# Recognising a D-Ala-D-Ala dipeptidase: a helical binder, side chain by side chain

## The target and its site

The target is D-alanyl-D-alanine dipeptidase, a bacterial enzyme that cleaves the dipeptide D-Ala-D-Ala. The binder is a small helical protein of 89 residues. Every structure and every binding effect described here is computed; none has been measured, and whether any of these designs really binds is unknown.

Target sequence: MSDTTELVDLAVIFPDLEIELKYACADNITGKAIYQQARCLLHKDAITALAKSISIAQLSGLQLVIYDAYRPQQAQAMLWQACPDPQYVVDVTVGSNHSRGTAIDLTLRDEHGNILDMGAGFDEMHERSHAYHPSVPPAAQRNRLLLNAIMTGGGFVGISSEWWHFELPQAASYPLLADQFSCFISPGTQHVS

Starting binder sequence: MSRRERRRIVNELIEVAMDRDFSRFEELYREQMEEASESGDEQFSEVLVAVLLVIAKRFLDDEEAEEAVEEIAQDERYREIAEEYRRRR

Modelled complex:
């Protein structure tokens, strides 16, 4: 039970938070849903920080849209198989901070209902997804900096490789967690495992 | 201050920094920090500090960034975020 006492369900704690888990539907790098009985979970130590980032966004008429949070290690393995490039996906032997419950992927929606243009899509395996890539158009660079300021204001820290990804300070110091919800098993993966 | 005006100010700070006009950035930042302090708008002060840290990481060399971080660290409210910035290299 120690694994579940560290994670909090964001839909329960923040009932107005917009949650659109990309790995619970086909809109991701694998082309198919990975999470079977998905929950949007995050380490309890991040809750105060996330509440603050939500409030900061609202000061500017913006809303957070969560694309991913806690990610089972099984799901990380499936992402690695789909894109076995450590430049873009963390190998399970290293361990993703998502699987520690200490990382969150998100974007912003404005008061008109539009997702802000970030210059590259979520989980786009391309150098334009690097937070500060010089070829990103100025409007998208501004939007990425705005997201970073909102999340930094809450106490999160961004990373250089992915504009959407933010972590608790010292995120990697937390343990990798046993899988907290199930993923779909592909026929080929089932035979191999 | 309205949500629209706060967003305009943050956007302007970011745009000035993207133009690499750091003299204008510093001027605007100091004006807005002073105004937020006088009006007791602590949440907006935190947003402004976060903008400065993000801009420092993106645009400033190590010496300039350290000067900005050290100034921020003098305020107890922001010392933790400033120290985390230093650890990230």
């Amino acid at each position: 039970m120690s694994d579940t006492t560290e994670l909090v369900d964001l839909a329960v704690i923040f009932p107005d938070l917009e949650i659109e888990l990309k790995y619970a539907c086909a809109d991701n790098i694998t082309g198919k849903a990975i999470y079977q009985q998905a929950r949007c979970l995050l380490h309890k130590d991040a809750i105060t920080a996330l509440a603050k980032s939500i409030s900061i966004a609202q000061l500017s008429g913006l809303q957070l849209v969560i694309y991913d949070a806690y990610r089972p290690q099984q799901a990380q393995a499936m992402l690695w198989q789909a894109c076995p490039d450590p430049q873009y996906v963390v190998d399970v032997t290293v361990g993703s901070n998502h699987s520690r419950g200490t990382a969150i992927d998100l974007t912003l929606r404005d008061e008109h209902g539009n997702i802000l243009d970030m210059g590259a899509g979520f989980d786009e395996m391309h150098e334009r997804s690097h937070a500060y890539h010089p070829s990103v158009p100025p409007a998208a660079q501004r939007n990425r900096l705005l997201l970073n300021a909102i999340m930094t204001g809450g106490g999160f820290v961004g990373i250089s490789s992915e504009w959407w990804h933010f972590e608790l300070p010292q995120a990697a110091s937390y343990p990798l967690l046993a899988d907290q919800f199930s993923c779909f098993i592909s026929p080929g993966t089932q035979h191999v495992s | 201050m309205s949500r629209r005006e706060r967003r305009r100010i943050v956007n302007e700070l970011i745009e000035v920094a993207m133009d690499r006009d750091f003299s204008r950035f510093e001027e605007l930042y100091r004006e807005q920090m002073e105004e937020a302090s006088e009006s007791g708008d602590e949440q907006f002060s935190e947003v402004l500090v976060a903008v400065l840290l993000v801009i420092a990481k993106r645009f400033l060399d190590d010496e300039e960034a350290e000067e900005a971080v050290e100034e921020i660290a003098q305020d107890e409210r922001y010392r933790e975020i400033a120290e985390e910035y230093r650890r990230r290299r």

The site on the target is built mainly from two helical stretches. One runs from Lys52 to Ser60 and offers Ile56 and Leu59 as nonpolar surface, with Lys52 as a positive charge. The other runs from Pro138 to Gly153 and presents Arg142, Leu145, Leu146, Asn148, Ala149 and Thr152. Around them lie loop residues, among them Glu111, Tyr132, Val157 and Pro169, and the strand residue Glu167.

The binder meets this surface with three of its helices. In the starting model, helix 1 places Arg3, Arg6 and Arg7 near Leu59 and Ser60, and further along sets Ile14, Glu15 and Met18 against the region around Arg142. Helix 3 runs from Gln43, beside Leu59, past Glu46, which pairs with Lys52, to Ala50, Val54 and Arg58. Helix 5 contributes Ile81, Glu84 and Arg88 near Thr152, Val157 and Gly158.

Each variant below is compared with the working design, meaning the best design up to that point.

## Helix 3 beside Asn148 and Tyr132

The first variant is Val54→Tyr + Arg58→Asn. As far as binding the target goes, the pair is predicted to be severely detrimental, and the starting design remains the working design. There, Val54 rests against the target's Asn148 and Arg58 lies along Tyr132. In the variant neither new side chain can be placed with confidence, so its contacts cannot be read. One plausible inference is that Tyr is too bulky for the space Val fills, but the two substitutions are not separated.

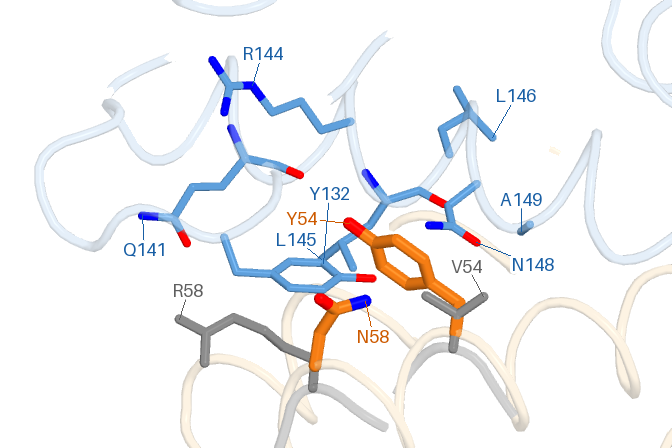
Val54→Tyr + Arg58→Asn laid onto the earlier design's pose, with the old side chains in gray, the new ones in orange and target residues including Tyr132, Leu145 and Asn148 in blue. Throughout, dashed lines are the polar contacts of just the one model drawn; only those that persist from model to model count as bonds in the text.

## Helix 1, from its middle to its first turn

The next variant is Ala17→Gly. The grip of this variant on the target is predicted to tighten, and Gly17 enters the working design. Residue 17 has no steady contact with the target either before or after the substitution. The only recorded change is elsewhere, where the binder's Val54 now also reaches the target's Ala149. That is a small shift, and the contacts do not explain the gain.

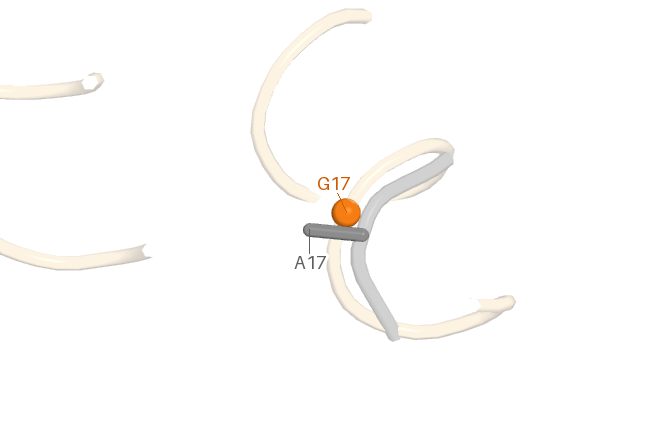
Ala17→Gly in helix 1, with no target residue close enough to be drawn.

At the start of the same helix, the substitution is Arg3→Gly. Computed for Arg3→Gly: weaker binding to the target, so Arg3 is kept. Arg3 lies against the target's Leu59, Ser60 and Gly61. Gly leaves only marginal contact with the same three residues. The likely reason is simple: glycine has no side chain with which to cover this surface.

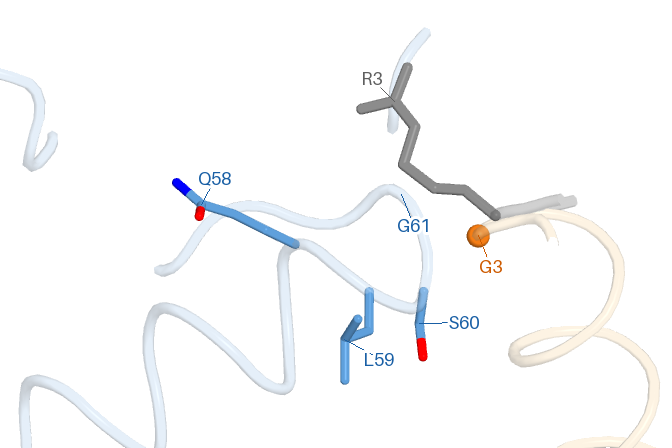
Arg3→Gly near the target's Gln58, Leu59, Ser60 and Gly61.

Further along helix 1, two substitutions come together: Glu15→Asp + Met18→Phe. Due to this pair, the interaction is predicted to be reinforced, and both changes are carried forward. Glu15 forms a salt bridge with the target's Arg142 and also lies against it; Asp15, shorter but equally negative, keeps the salt bridge. Met18 touches Pro138, Gln141, Arg142 and Leu145, while Phe18 holds the first three and gives up Leu145. An aromatic ring may suit this mix of proline and arginine, though the gain cannot be assigned to either substitution.

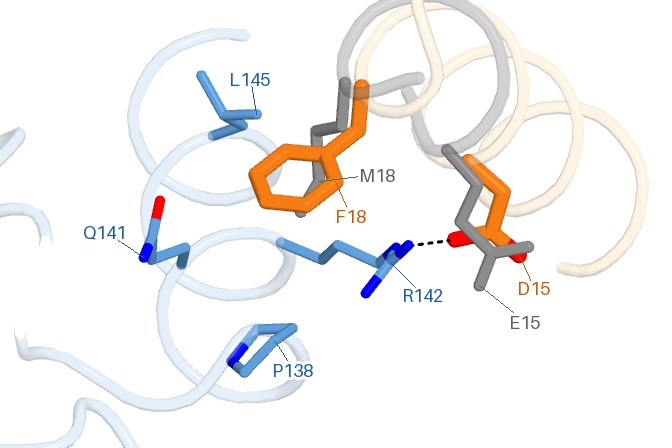
Glu15→Asp + Met18→Phe beside the target's Pro138, Gln141, Arg142 and Leu145.

## Substitutions spread over helices 1, 3 and 5

The next variant changes three helices at once: Asn11→Leu + Glu46→Asp + Ile81→Met + Tyr85→Phe. Binding of the target by this binder is predicted to improve, and all four substitutions join the working design. Residue 11 only grazes the target's Leu146 in either form, but Leu is the more natural nonpolar neighbour. Asp46 keeps the salt bridge with Lys52 and sits more closely against it. Met81 still rests on Thr152, and residue 85 has no steady target contact as Tyr or as Phe.

There are small shifts elsewhere too. The binder's Ala50 gains Thr152, while Arg3 and Arg7 draw away from Gly61 and Leu62. Nothing here shows which substitution matters.

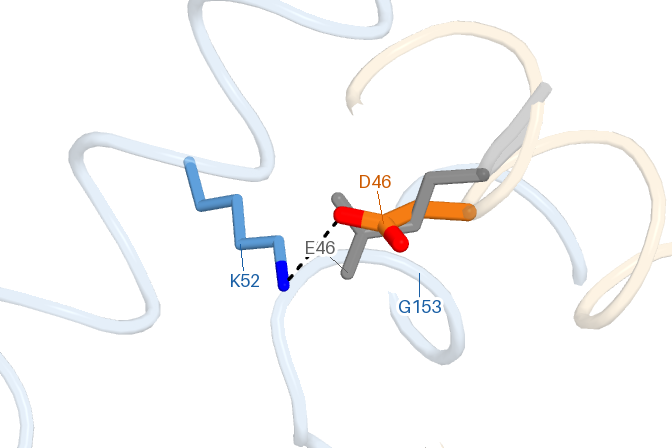
Glu46→Asp beside the target's Lys52 and Gly153.

Another four-part variant follows: Ile14→Ser + Val54→Thr + Phe59→Leu + Glu84→Leu. As far as binding the target goes, this combination is predicted to be strongly detrimental, and none of it is kept. In the working design Ile14 covers the target's Arg142, Leu145 and Leu146, and Val54 covers Leu145, Asn148 and Ala149. Phe59 lightly touches Leu145, and Glu84 lies on Val157 and Pro169. None of the four replacements settles into a reliable position. Ser and Thr put polar groups where nonpolar side chains had met a largely nonpolar surface, which may contribute, but the shares of the four remain unknown.

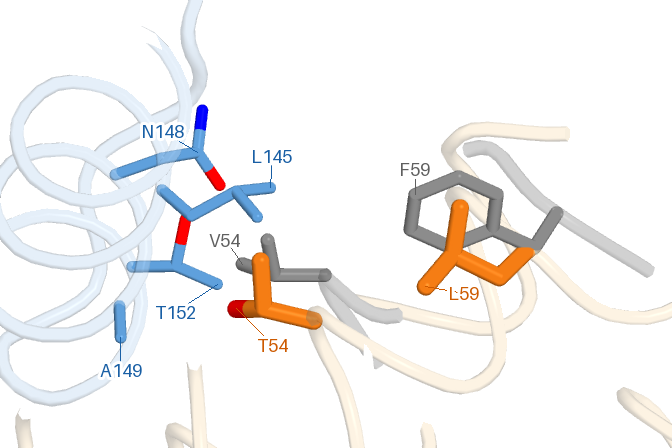
Val54→Thr + Phe59→Leu near the target's Leu145, Asn148, Ala149 and Thr152.

## Two charged positions: residues 58 and 15

At the far end of helix 3, the substitution is Arg58→Lys. The grip of this variant on the target is predicted to loosen, so Arg58 stays. The contacts point the other way. Arg58 simply lies against the target's Tyr132, whereas the side chain of Lys58 hydrogen-bonds to the backbone of Tyr132 and to Gln141, and also touches Leu145. The binder's Lys57 reaches Tyr132 as well. More contacts therefore accompany a weaker prediction, and nothing in them accounts for it.

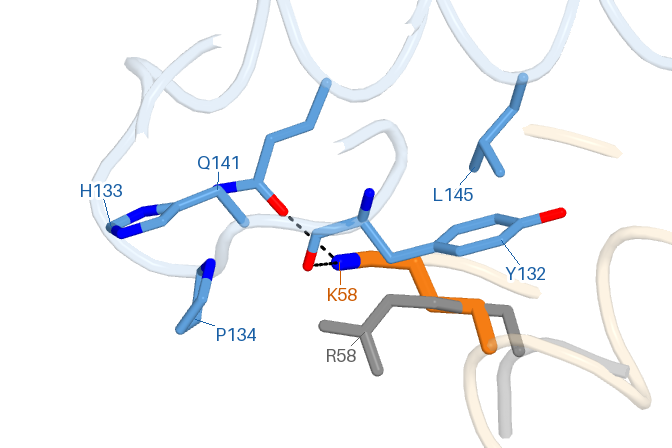
Arg58→Lys near the target's Tyr132, Gln141 and Leu145.

On helix 1, the substitution is Asp15→Leu. Computed for Asp15→Leu: much weaker binding to the target, and Asp15 remains. Asp15 holds a salt bridge with the target's Arg142. Leu15 still lies against that arginine but cannot pair with its charge, and the neighbouring Asp19 of the binder loses its own salt bridge to Arg142. The inference is direct: a positive target residue is left without its negative partners. Since this is a single substitution, the effect belongs to residue 15.

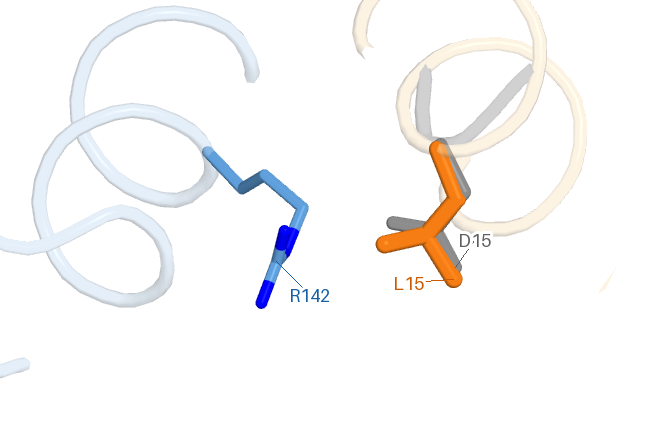
Asp15→Leu beside the target's Arg142.

## Helix 3 between Ile56 and Thr152

At the start of the helix 3 contact, the substitution is Gln43→Leu. Due to Gln43→Leu, the interaction is predicted to be reinforced, and Leu43 enters the working design. Gln43 only skims the target's Ser55 and Leu59. Leu43 settles firmly against both and adds Ile56. A nonpolar side chain probably suits the two nonpolar target residues here better than a polar amide does.

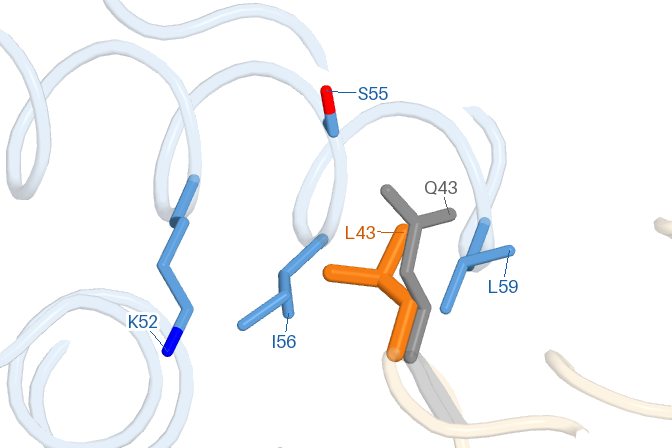
Gln43→Leu among the target's Lys52, Ser55, Ile56 and Leu59.

The next variant joins two helices: Arg7→Tyr + Leu11→Gln + Asp46→Phe + Ala50→Leu. Binding of the target by this binder is predicted to deteriorate sharply, and the working design is unchanged. In that design Arg7 rests on the target's Ser60 and pairs with Glu111, Leu11 lies on Leu146, Asp46 pairs with Lys52, and Ala50 fits against Ala149 and Thr152. No replacement takes up a dependable position. Two of the substitutions remove charges that face opposite charges on the target, a likely cost, but the variant cannot apportion the loss.

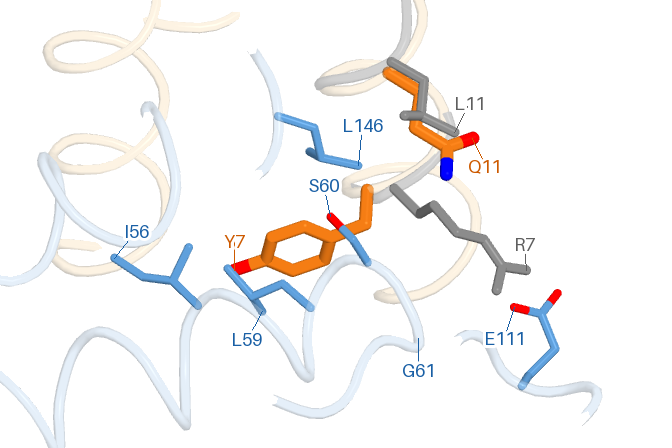
Arg7→Tyr + Leu11→Gln laid onto the earlier design's pose, near the target's Leu59, Ser60, Glu111 and Leu146.

Residue 50 is then changed alone, as Ala50→Ile. As far as binding the target goes, this substitution is predicted to be severely detrimental, and Ala50 is retained. Ala50 sits directly against the target's Ala149 and Thr152, and the placement of Ile50 is too uncertain to read. The probable reason is size: where small residues meet closely, a larger side chain may push the helix away.

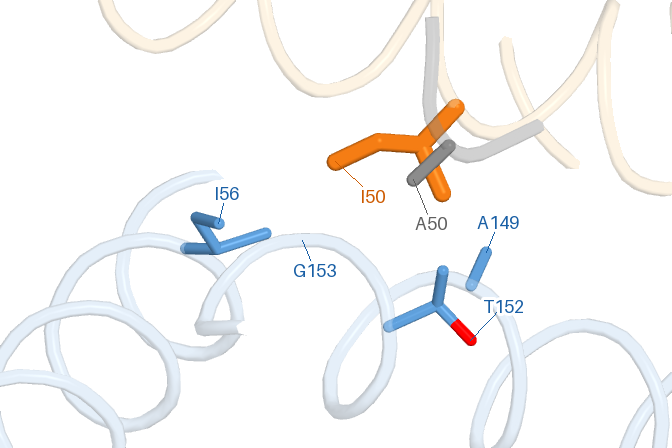
Ala50→Ile near the target's Ile56, Ala149, Thr152 and Gly153.

## The rim: residues 3, 46, 84 and 88

Back at the start of helix 1, the substitution is Arg3→Gln. The grip of this variant on the target is predicted neither to tighten nor to loosen, and the working design keeps Arg3. Arg3 touches the target's Gln58 and Leu59; Gln3 keeps Leu59 alone. Gln still has a side chain long enough to cover Leu59, which Gly lacks, and the positive charge itself seems to matter little.

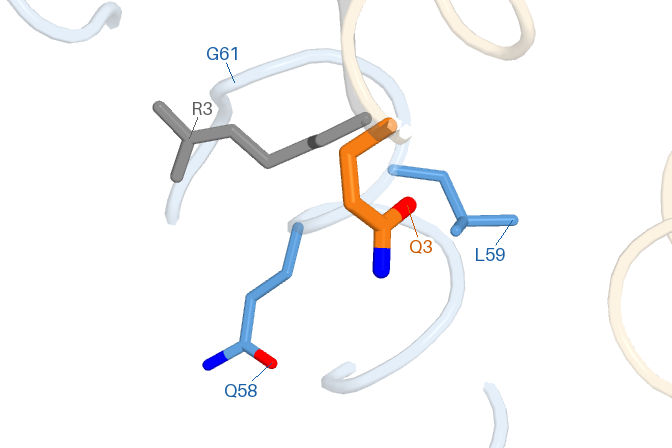
Arg3→Gln near the target's Gln58, Leu59 and Gly61.

Two charged residues change next: Asp46→Asn + Arg88→Gln. Computed for this pair: essentially unaltered binding to the target, and the working design stands. Asn46 loses the salt bridge with Lys52 and only brushes Gly153. Gln88 keeps its place against Val157 but loses the salt bridge with Glu167. At the same time, the binder's Arg77 no longer sits close to the like-charged Lys52, and that relief may offset part of the loss.

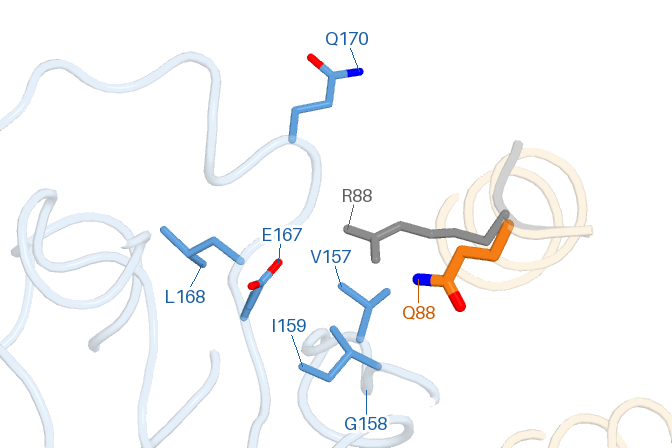
Arg88→Gln near the target's Val157, Glu167 and Leu168.

Residue 88 is then cut back further, as Arg88→Ala. Due to Arg88→Ala, the interaction is predicted to be left undisturbed, and Arg88 stays in the working design. Ala88 has no steady contact with the target, so both the packing on Val157 and the salt bridge with Glu167 disappear. Their loss without visible cost suggests that this side chain contributes little overall.

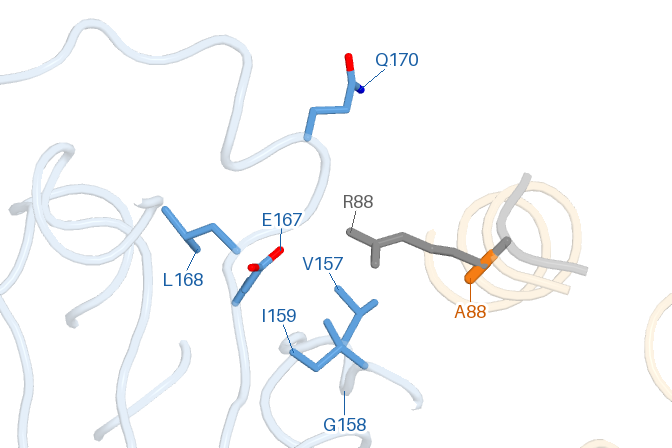
Arg88→Ala near the target's Val157, Glu167 and Leu168.

Its neighbour on helix 5 changes as Glu84→Asp. Binding of the target by this binder is predicted to remain comparable, and Glu84 is kept. Glu84 lies against Val157 and Pro169, while the shorter Asp84 reaches only Pro169. The side chain of Arg88 now hydrogen-bonds to the backbone of Pro169, which may compensate.

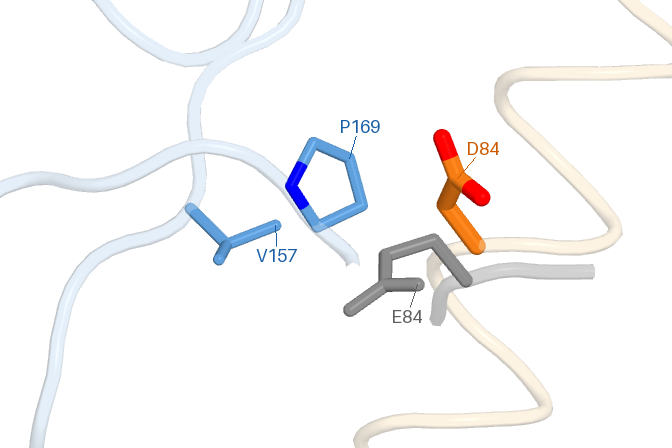
Glu84→Asp beside the target's Val157 and Pro169.

## Helix 3 at residues 43 and 59

This variant combines Leu43→Thr + Phe59→Ala. As far as binding the target goes, the pair is predicted to be highly detrimental, and both substitutions are set aside. Leu43 covers the target's Ser55, Ile56 and Leu59, but Thr43 keeps only Leu59. Phe59 rests on Leu145, and Ala59 makes no steady contact. New contacts from Lys57 to Tyr132 and from Arg58 to Gln141 do not rescue the variant. Lost nonpolar coverage is the likely cause, though the two positions are not separated.

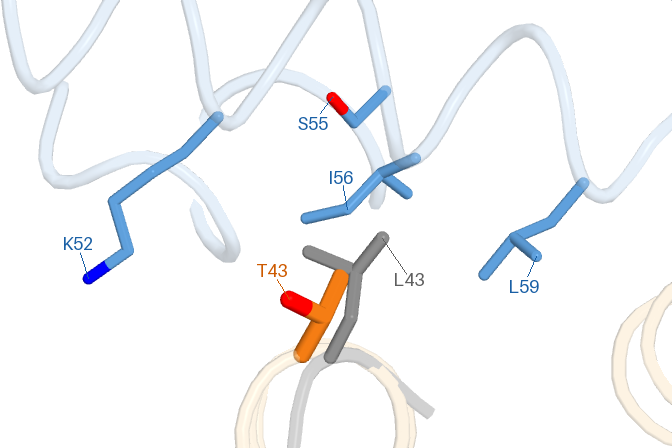
Leu43→Thr near the target's Lys52, Ser55, Ile56 and Leu59.

## The resulting interface

The best design overall is the one reached with Gln43→Leu. It also carries Asn11→Leu, Glu15→Asp, Ala17→Gly, Met18→Phe, Glu46→Asp, Ile81→Met and Tyr85→Phe. Its predicted binding is far better than that of the starting design, and its modelled interface is confident.

Final binder sequence: MSRRERRRIVLELIDVGFDRDFSRFEELYREQMEEASESGDELFSDVLVAVLLVIAKRFLDDEEAEEAVEEIAQDERYREMAEEFRRRR

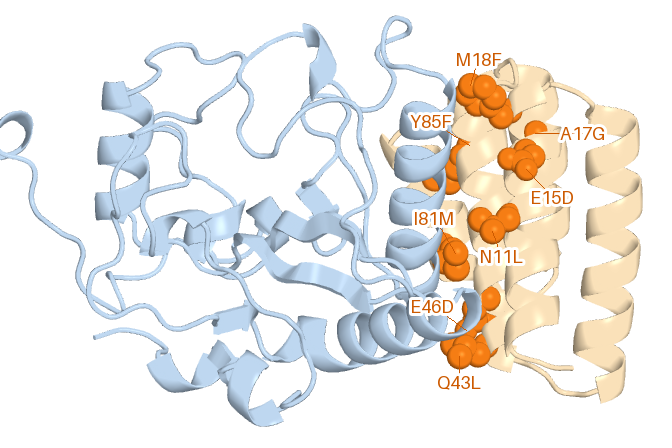
The whole final complex, with the target in pale blue, the binder in pale orange and the side chains that differ from the start shown as orange spheres.

## What this target wants from a binder

The predictions favor a nonpolar core on helix 3, framed by well-placed charge. Residue 43 wants a nonpolar side chain such as Leu against Ile56 and Leu59; Gln is weaker, and Thr appears only in a failing pair. Residue 50 wants to stay small beside Ala149 and Thr152, since Ile alone is enough to spoil the prediction. Val54 and Phe59 are best left in place near Leu145, although every replacement tried there came with others.

On helix 1, residue 15 needs a negative charge facing Arg142, and Asp serves well. Phe18, Leu11 and Ile14 suit their surroundings in the best design, but no variant tests them singly. Residue 3 needs a side chain that covers Leu59, and Arg and Gln do about equally well where Gly falls short. Arg is favored over Lys at residue 58, for reasons the contacts leave open, and so is Gly over Ala at residue 17.

The rim is more forgiving. Residue 88 tolerates Gln or even Ala, and residue 84 accepts Asp in place of Glu. An acid at residue 46 can pair with Lys52, yet Asn there, tested together with a change at residue 88, costs nothing visible. A salt bridge in the model is therefore not proof of a large contribution: the one at Arg142 appears to matter greatly, while the one at Glu167 does not. What the predictions advise against is bulk at residue 50, loss of the negative charge at residue 15, and loss of side-chain cover at residue 3.